# Tuning a minibinder against a Shewanella sugar fermentation stimulation protein

The starting design was a helical minibinder of 76 residues that laid its first two helices against the target, the sugar fermentation stimulation protein homolog from Shewanella putrefaces. All structures and binding outcomes described here were computed, and none was measured in an experiment.

Target sequence: MQFEPALQQGRLVKRYKRFLADIKLADGSEMTIHCPNTGSMRNCLFPGEAVWFSTSANPKRKYAYTWELMGTPNGGFIGIHSGSANALAEEAIHSGIIKELTGYDTLSREVKYGDENSRIDILLQGAQKPDCYIEVKSCTLLEDGQGFFPDAVSLRGQKHLRELMHMANLGHRAVLLFVVQHSEIFSVAPAAHIDHEYANLLKKATLSGVEVLAYRCEMSPTEIRLAQACPVRV

Starting design: DEDEFFEILEKGLDEYNKFEKRLKELGLLLSKEDEEIFEDVYNEFFDVAKDNGGNVEAMDFEEFLATYKARLAAAR

On the binder's first helix, Phe5, Phe6, Leu9 and Leu13 covered a target surface that included Phe19, Leu20, His34, Pro36 and His81. From the second helix, Asn43, Phe46 and Asp47 gathered around the target's Arg18. Each mutant was built on the best design so far, called the template, and compared with it.

## 1. Phe5His and Tyr16Trp

In the binder's first helix, Phe5 rested against the target's Pro36, Thr38, His81 and Gly83, while Tyr16 leaned on target Lys17. Changing them to histidine and tryptophan left predicted binding about the same, and the template was kept.

His5 hydrogen-bonded to the backbone of target Pro36 but packed only against His81, and Trp16 extended to target Arg18. Gains and losses may have cancelled.

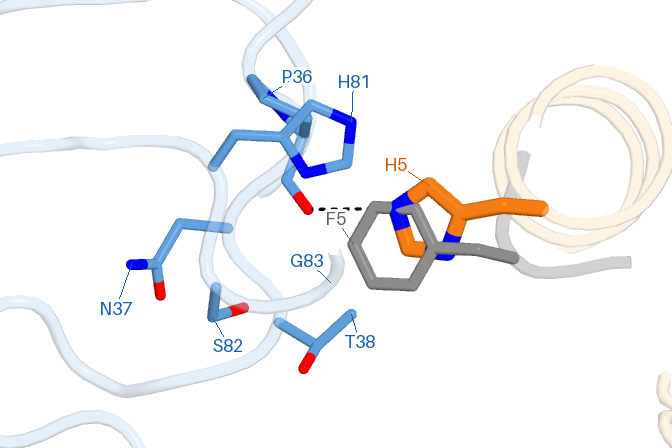
Phe5His near target Pro36, Thr38 and His81, with the old side chain in gray, the new one in orange and target residues in blue. These views use one predicted model apiece and draw its polar contacts as dashes; a bond that most other predictions lack is treated as absent in the text.

## 2. Asp1Lys, Glu10Ser and Tyr16Asp

The binder's Asp1 had no stable partner on the target, Glu10 hydrogen-bonded to the backbone of target Lys62, and Tyr16 lay against target Lys17. With all three mutated, the design ranked far lower and was dropped.

It could not be placed on the target with confidence, so its contacts offer no explanation. Shortening two interface side chains is a plausible cause, though no mutation can be singled out.

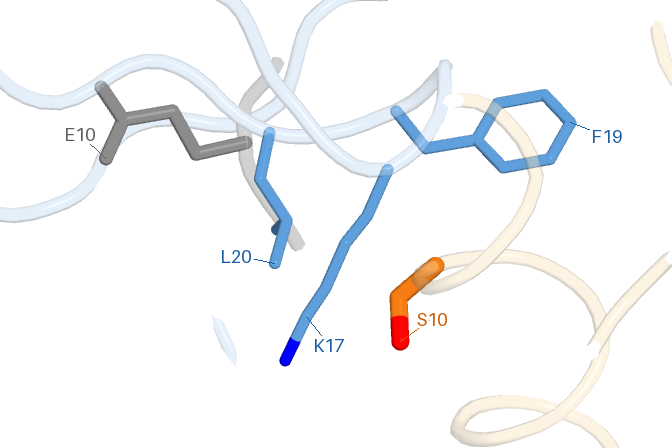
Glu10Ser, with the old binder overlaid on the new pose and target Lys17, Phe19 and Leu20 drawn.

## 3. Phe5Tyr

This mutation added a hydroxyl to the binder ring that sat against target Pro36, Thr38, His81 and Gly83. The mutant was predicted to bind far more tightly and became the template.

Tyr5 hydrogen-bonded to the backbone of target Pro36 while staying in contact with Pro36, His81 and Gly83. Histidine had made that bond with less packing, which suggests that the site rewards having both. Elsewhere, target Arg18 lost its contacts with binder Asn43 and Asp47 and formed a salt bridge with binder Glu39.

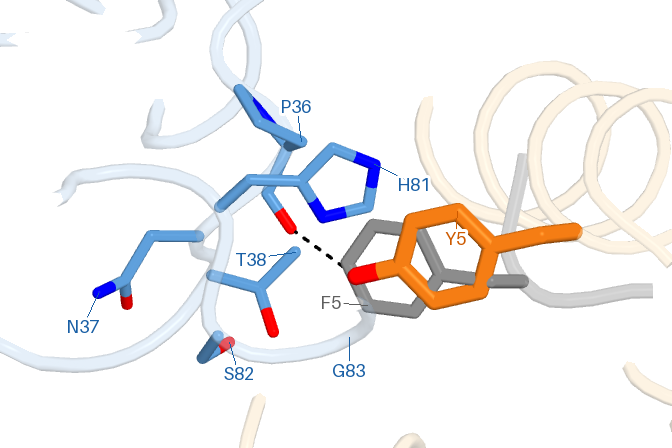
Phe5Tyr beside the target's Pro36, His81 and Gly83.

## 4. Glu44Tyr

Glu44, on the binder's second helix, only grazed the target's Val153 and Leu155. A tyrosine here was predicted to impair binding severely, so the glutamate stayed.

The ring did settle against both hydrophobic residues, but binder Leu13 and Tyr16 lost contact with target Phe19. The extra bulk may have shifted the binder away from a more valuable patch.

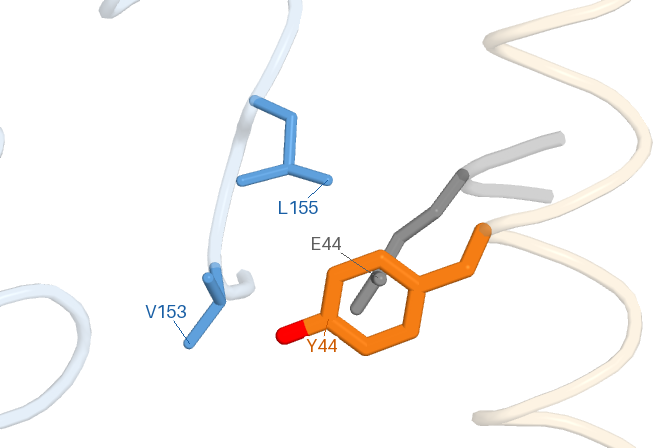
Glu44Tyr with the target's Val153 and Leu155.

## 5. Glu39Tyr

The binder's Glu39 lay along target Arg18 and formed a salt bridge with it. The tyrosine mutant ranked far below the template and was set aside.

Tyr39 still touched the arginine but could not pair with its charge. Binder Asp40 also lost its bridge to that residue, and binder Leu13 and Tyr16 again left target Phe19. Acidic partners probably help to seat this part of the interface.

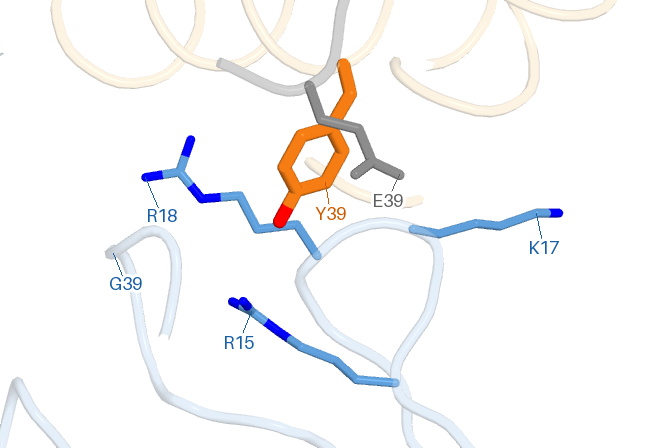
Glu39Tyr near target Arg15, Lys17 and Arg18.

## 6. Asp3Glu, Asp40Asn and Phe46Leu

In the template, Asp3 hydrogen-bonded to target Asn58, Asp40 paired with target Arg18, and Phe46 pressed against target Phe19 and Thr38. The three mutations together made little difference to the ranking and were not kept.

Glu3 retained its hydrogen bond and added a salt bridge to target Arg61. Asn40 met Arg18 with a hydrogen bond, and Leu46 touched the same target residues as the phenylalanine. Each replacement seems to have done roughly the old job.

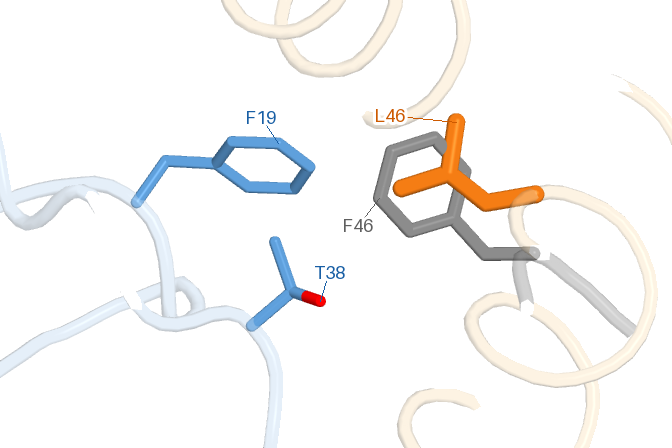
Phe46Leu against the target's Phe19 and Thr38.

## 7. Phe6Ile

Phe6, on the binder's first helix, contacted the target's His34, Pro36, Arg61 and Thr66. With isoleucine, the design was predicted to bind about as well, and the template stood.

The smaller side chain reached only His34 and Arg61 of that group. New contacts elsewhere, including a hydrogen bond from binder Glu10 to the backbone of target Tyr63, may have compensated.

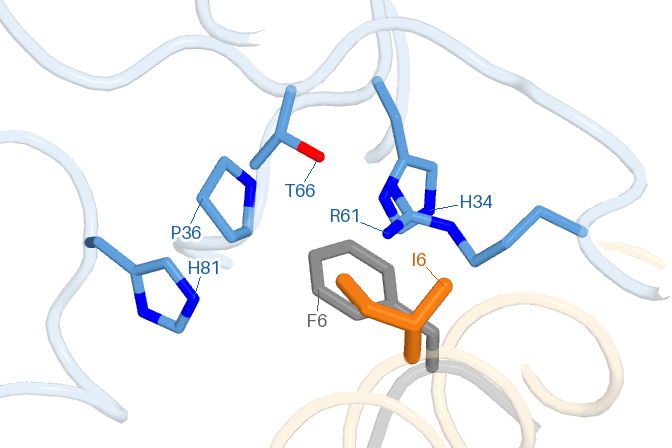
Phe6Ile among target His34, Pro36, Arg61 and Thr66.

## 8. Asn43Asp and Thr67Val

Binder Asn43 touched and hydrogen-bonded to target Thr38, whereas Thr67, on the third helix, made no lasting contact. Predicted binding was essentially unchanged, and this mutant was not adopted.

Asp43 preserved the interaction with Thr38, and Val67 stayed out of the interface. That fits the flat result, although salt bridges also appeared from binder Asp47 to target Arg156 and from binder Asp51 to target Lys159.

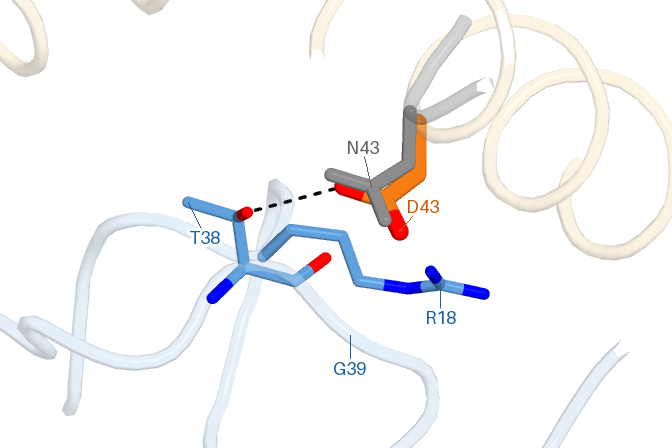
Asn43Asp near the target's Arg18, Thr38 and Gly39.

## 9. Glu2Tyr

At the start of the binder's first helix, Glu2 hydrogen-bonded to target His81. The tyrosine version was predicted to bind much more weakly and was discarded.

Tyr2 merely brushed His81 and nearby target residues. Binder Tyr5 also stopped packing against target Pro36, and binder Asp1 came close to the like-charged target Glu110. The glutamate's hydrogen bond may help hold this end of the helix in position.

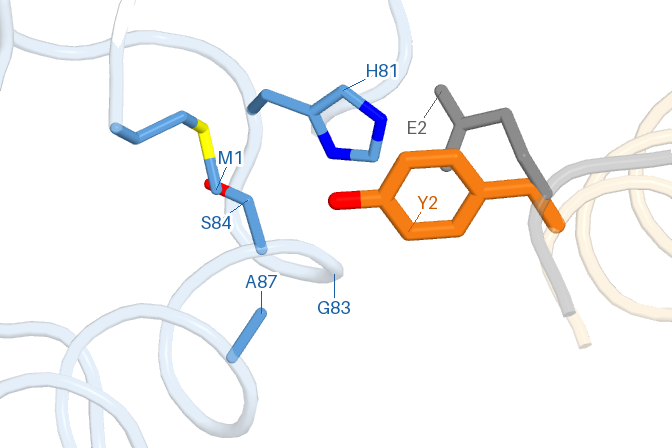
Glu2Tyr with target Met1, His81, Gly83, Ser84 and Ala87.

## 10. Asp47Met and Val48Glu

On the binder's second helix, Asp47 rested against target Arg156, and Val48 had no consistent partner. Together, the mutations were predicted to improve binding, and both entered the template.

Met47 lay against Arg156, while Glu48 lightly touched target Arg156 and Lys159. Methionine may suit the arginine's hydrocarbon stem, and glutamate the local positive charge, but this mutant did not separate their effects.

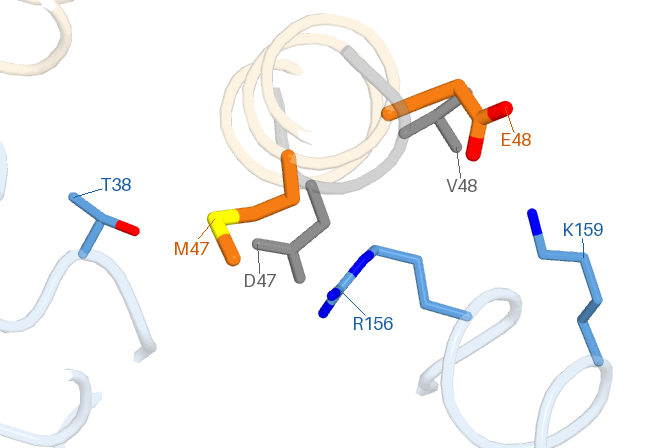
Asp47Met and Val48Glu near target Thr38, Arg156 and Lys159.

## 11. Lys11Arg, Glu35Leu and Asn43Asp

Neither Lys11 nor Glu35 of the binder engaged the target steadily, while Asn43 hydrogen-bonded to both the side chain and backbone of target Thr38. The triple mutant ranked slightly higher and took over as the template.

Arg11 and Leu35 remained off the interface, and Asp43 held on to Thr38 without the backbone bond. These contacts do not explain the small gain, and Asn43Asp had brought no evident benefit in mutant 8.

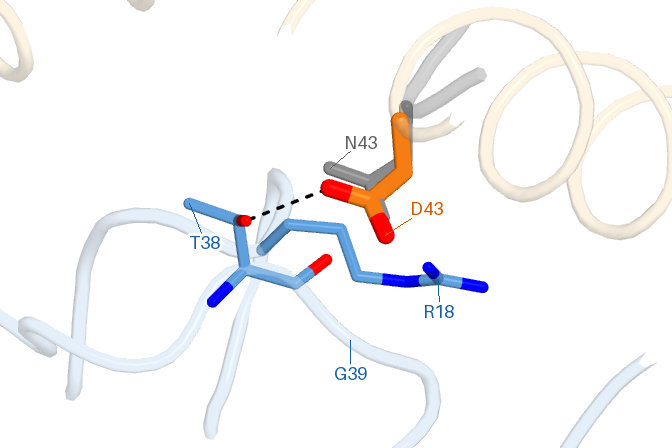
Asn43Asp beside target Thr38, with Arg18 and Gly39 also drawn.

## 12. Gly12Phe, Leu13Thr and Arg71Phe

The binder's Leu13 nestled among target Lys17, Phe19 and Leu20. Its Gly12 only skimmed target Phe19, as did its Arg71 with target Leu155. Mutating all three gave a design predicted to bind far worse, which left the template in place.

Phe12 and Thr13 both contacted target Phe19, and Phe71 reached target Val153 and Leu155. However, binder Tyr5 lost its hydrogen bond to target Pro36 and its packing against His81 and Gly83. The new rings, the missing leucine or both may have displaced the first helix.

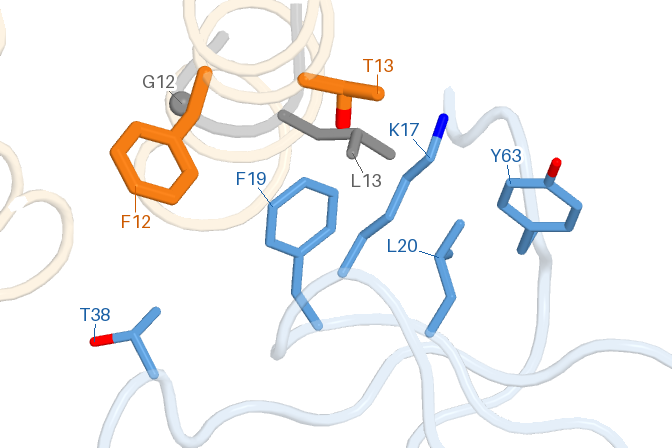
Leu13Thr and Gly12Phe around target Lys17, Phe19 and Leu20.

## 13. Glu48Asp and Asp51Gln

In the current template, Glu48 formed a salt bridge with target Lys159, and Asp51 formed one with target Arg156. Shortening the first and neutralizing the second scarcely moved the ranking, and neither change was retained.

Both bridges gave way to glancing contacts. They were probably worth little, as is common for charge pairs exposed to water.

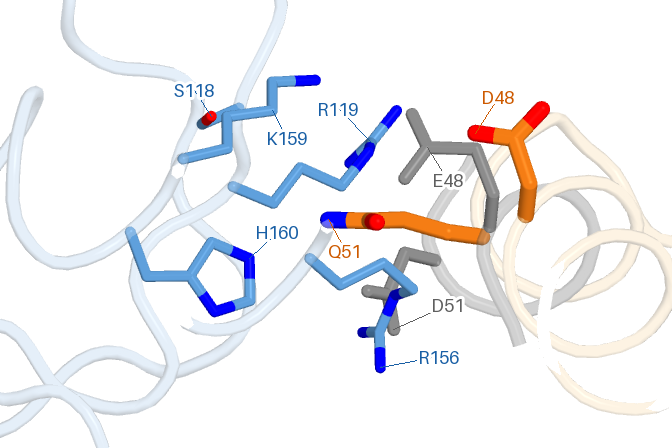
Asp51Gln and Glu48Asp near target Arg119, Arg156, Lys159 and His160.

## 14. Glu48Val

This mutation returned binder Glu48, the partner of target Lys159, to the original valine. The mutant ranked about level with the template, which kept its glutamate.

Val48 made only faint contact with target Arg156, while binder Glu44 gained packing against target Leu155 and Arg156. Since the glutamate was dispensable here, Met47 is the likelier source of the gain in mutant 10.

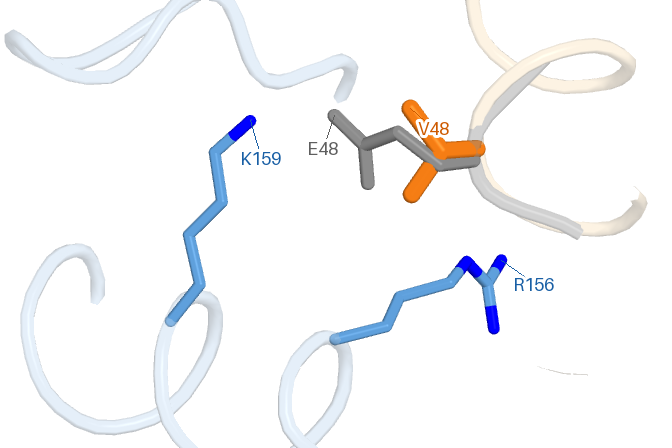
Glu48Val with the target's Arg156 and Lys159.

## What this target wants from a binder

The best design was mutant 11, carrying Phe5Tyr, Lys11Arg, Glu35Leu, Asn43Asp, Asp47Met and Val48Glu. It ranked far higher than the start, and its interface was predicted with confidence.

Final design: DEDEYFEILERGLDEYNKFEKRLKELGLLLSKEDLEIFEDVYDEFFMEAKDNGGNVEAMDFEEFLATYKARLAAAR

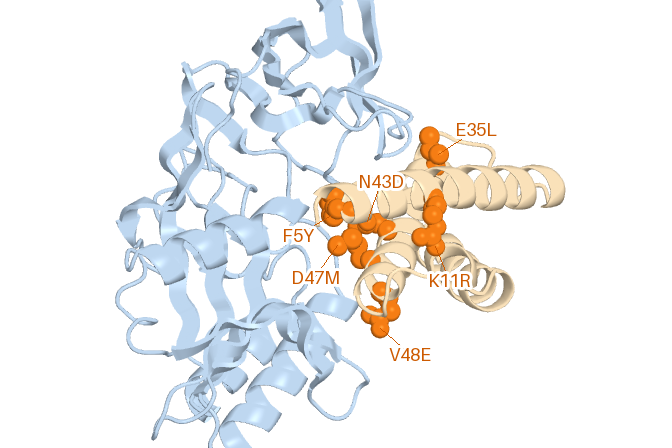
The final complex, with the target in pale blue, the binder in pale orange and side chains that differ from the start as orange spheres.

On the binder's first helix, the predictions favor a tyrosine at position 5, which packs against target His81 and Gly83 while hydrogen-bonding to the backbone of Pro36. They also favor keeping Glu2 as a partner for target His81, and Leu13 and Tyr16 against target Lys17 and Phe19, although those two were only changed alongside other residues.

On the second helix, they favor an acid at position 39 facing target Arg18 and, probably, a methionine at 47 along target Arg156. Smaller hydrophobic side chains were tolerated at binder positions 6 and 46, and the salt bridges from 48 and 51 appeared optional.

The main thing to avoid is a bulky aromatic in place of the binder's glutamate at 2, 39 or 44. Each such mutant ranked far lower and lost packing against target Phe19, even when the new ring found contacts of its own.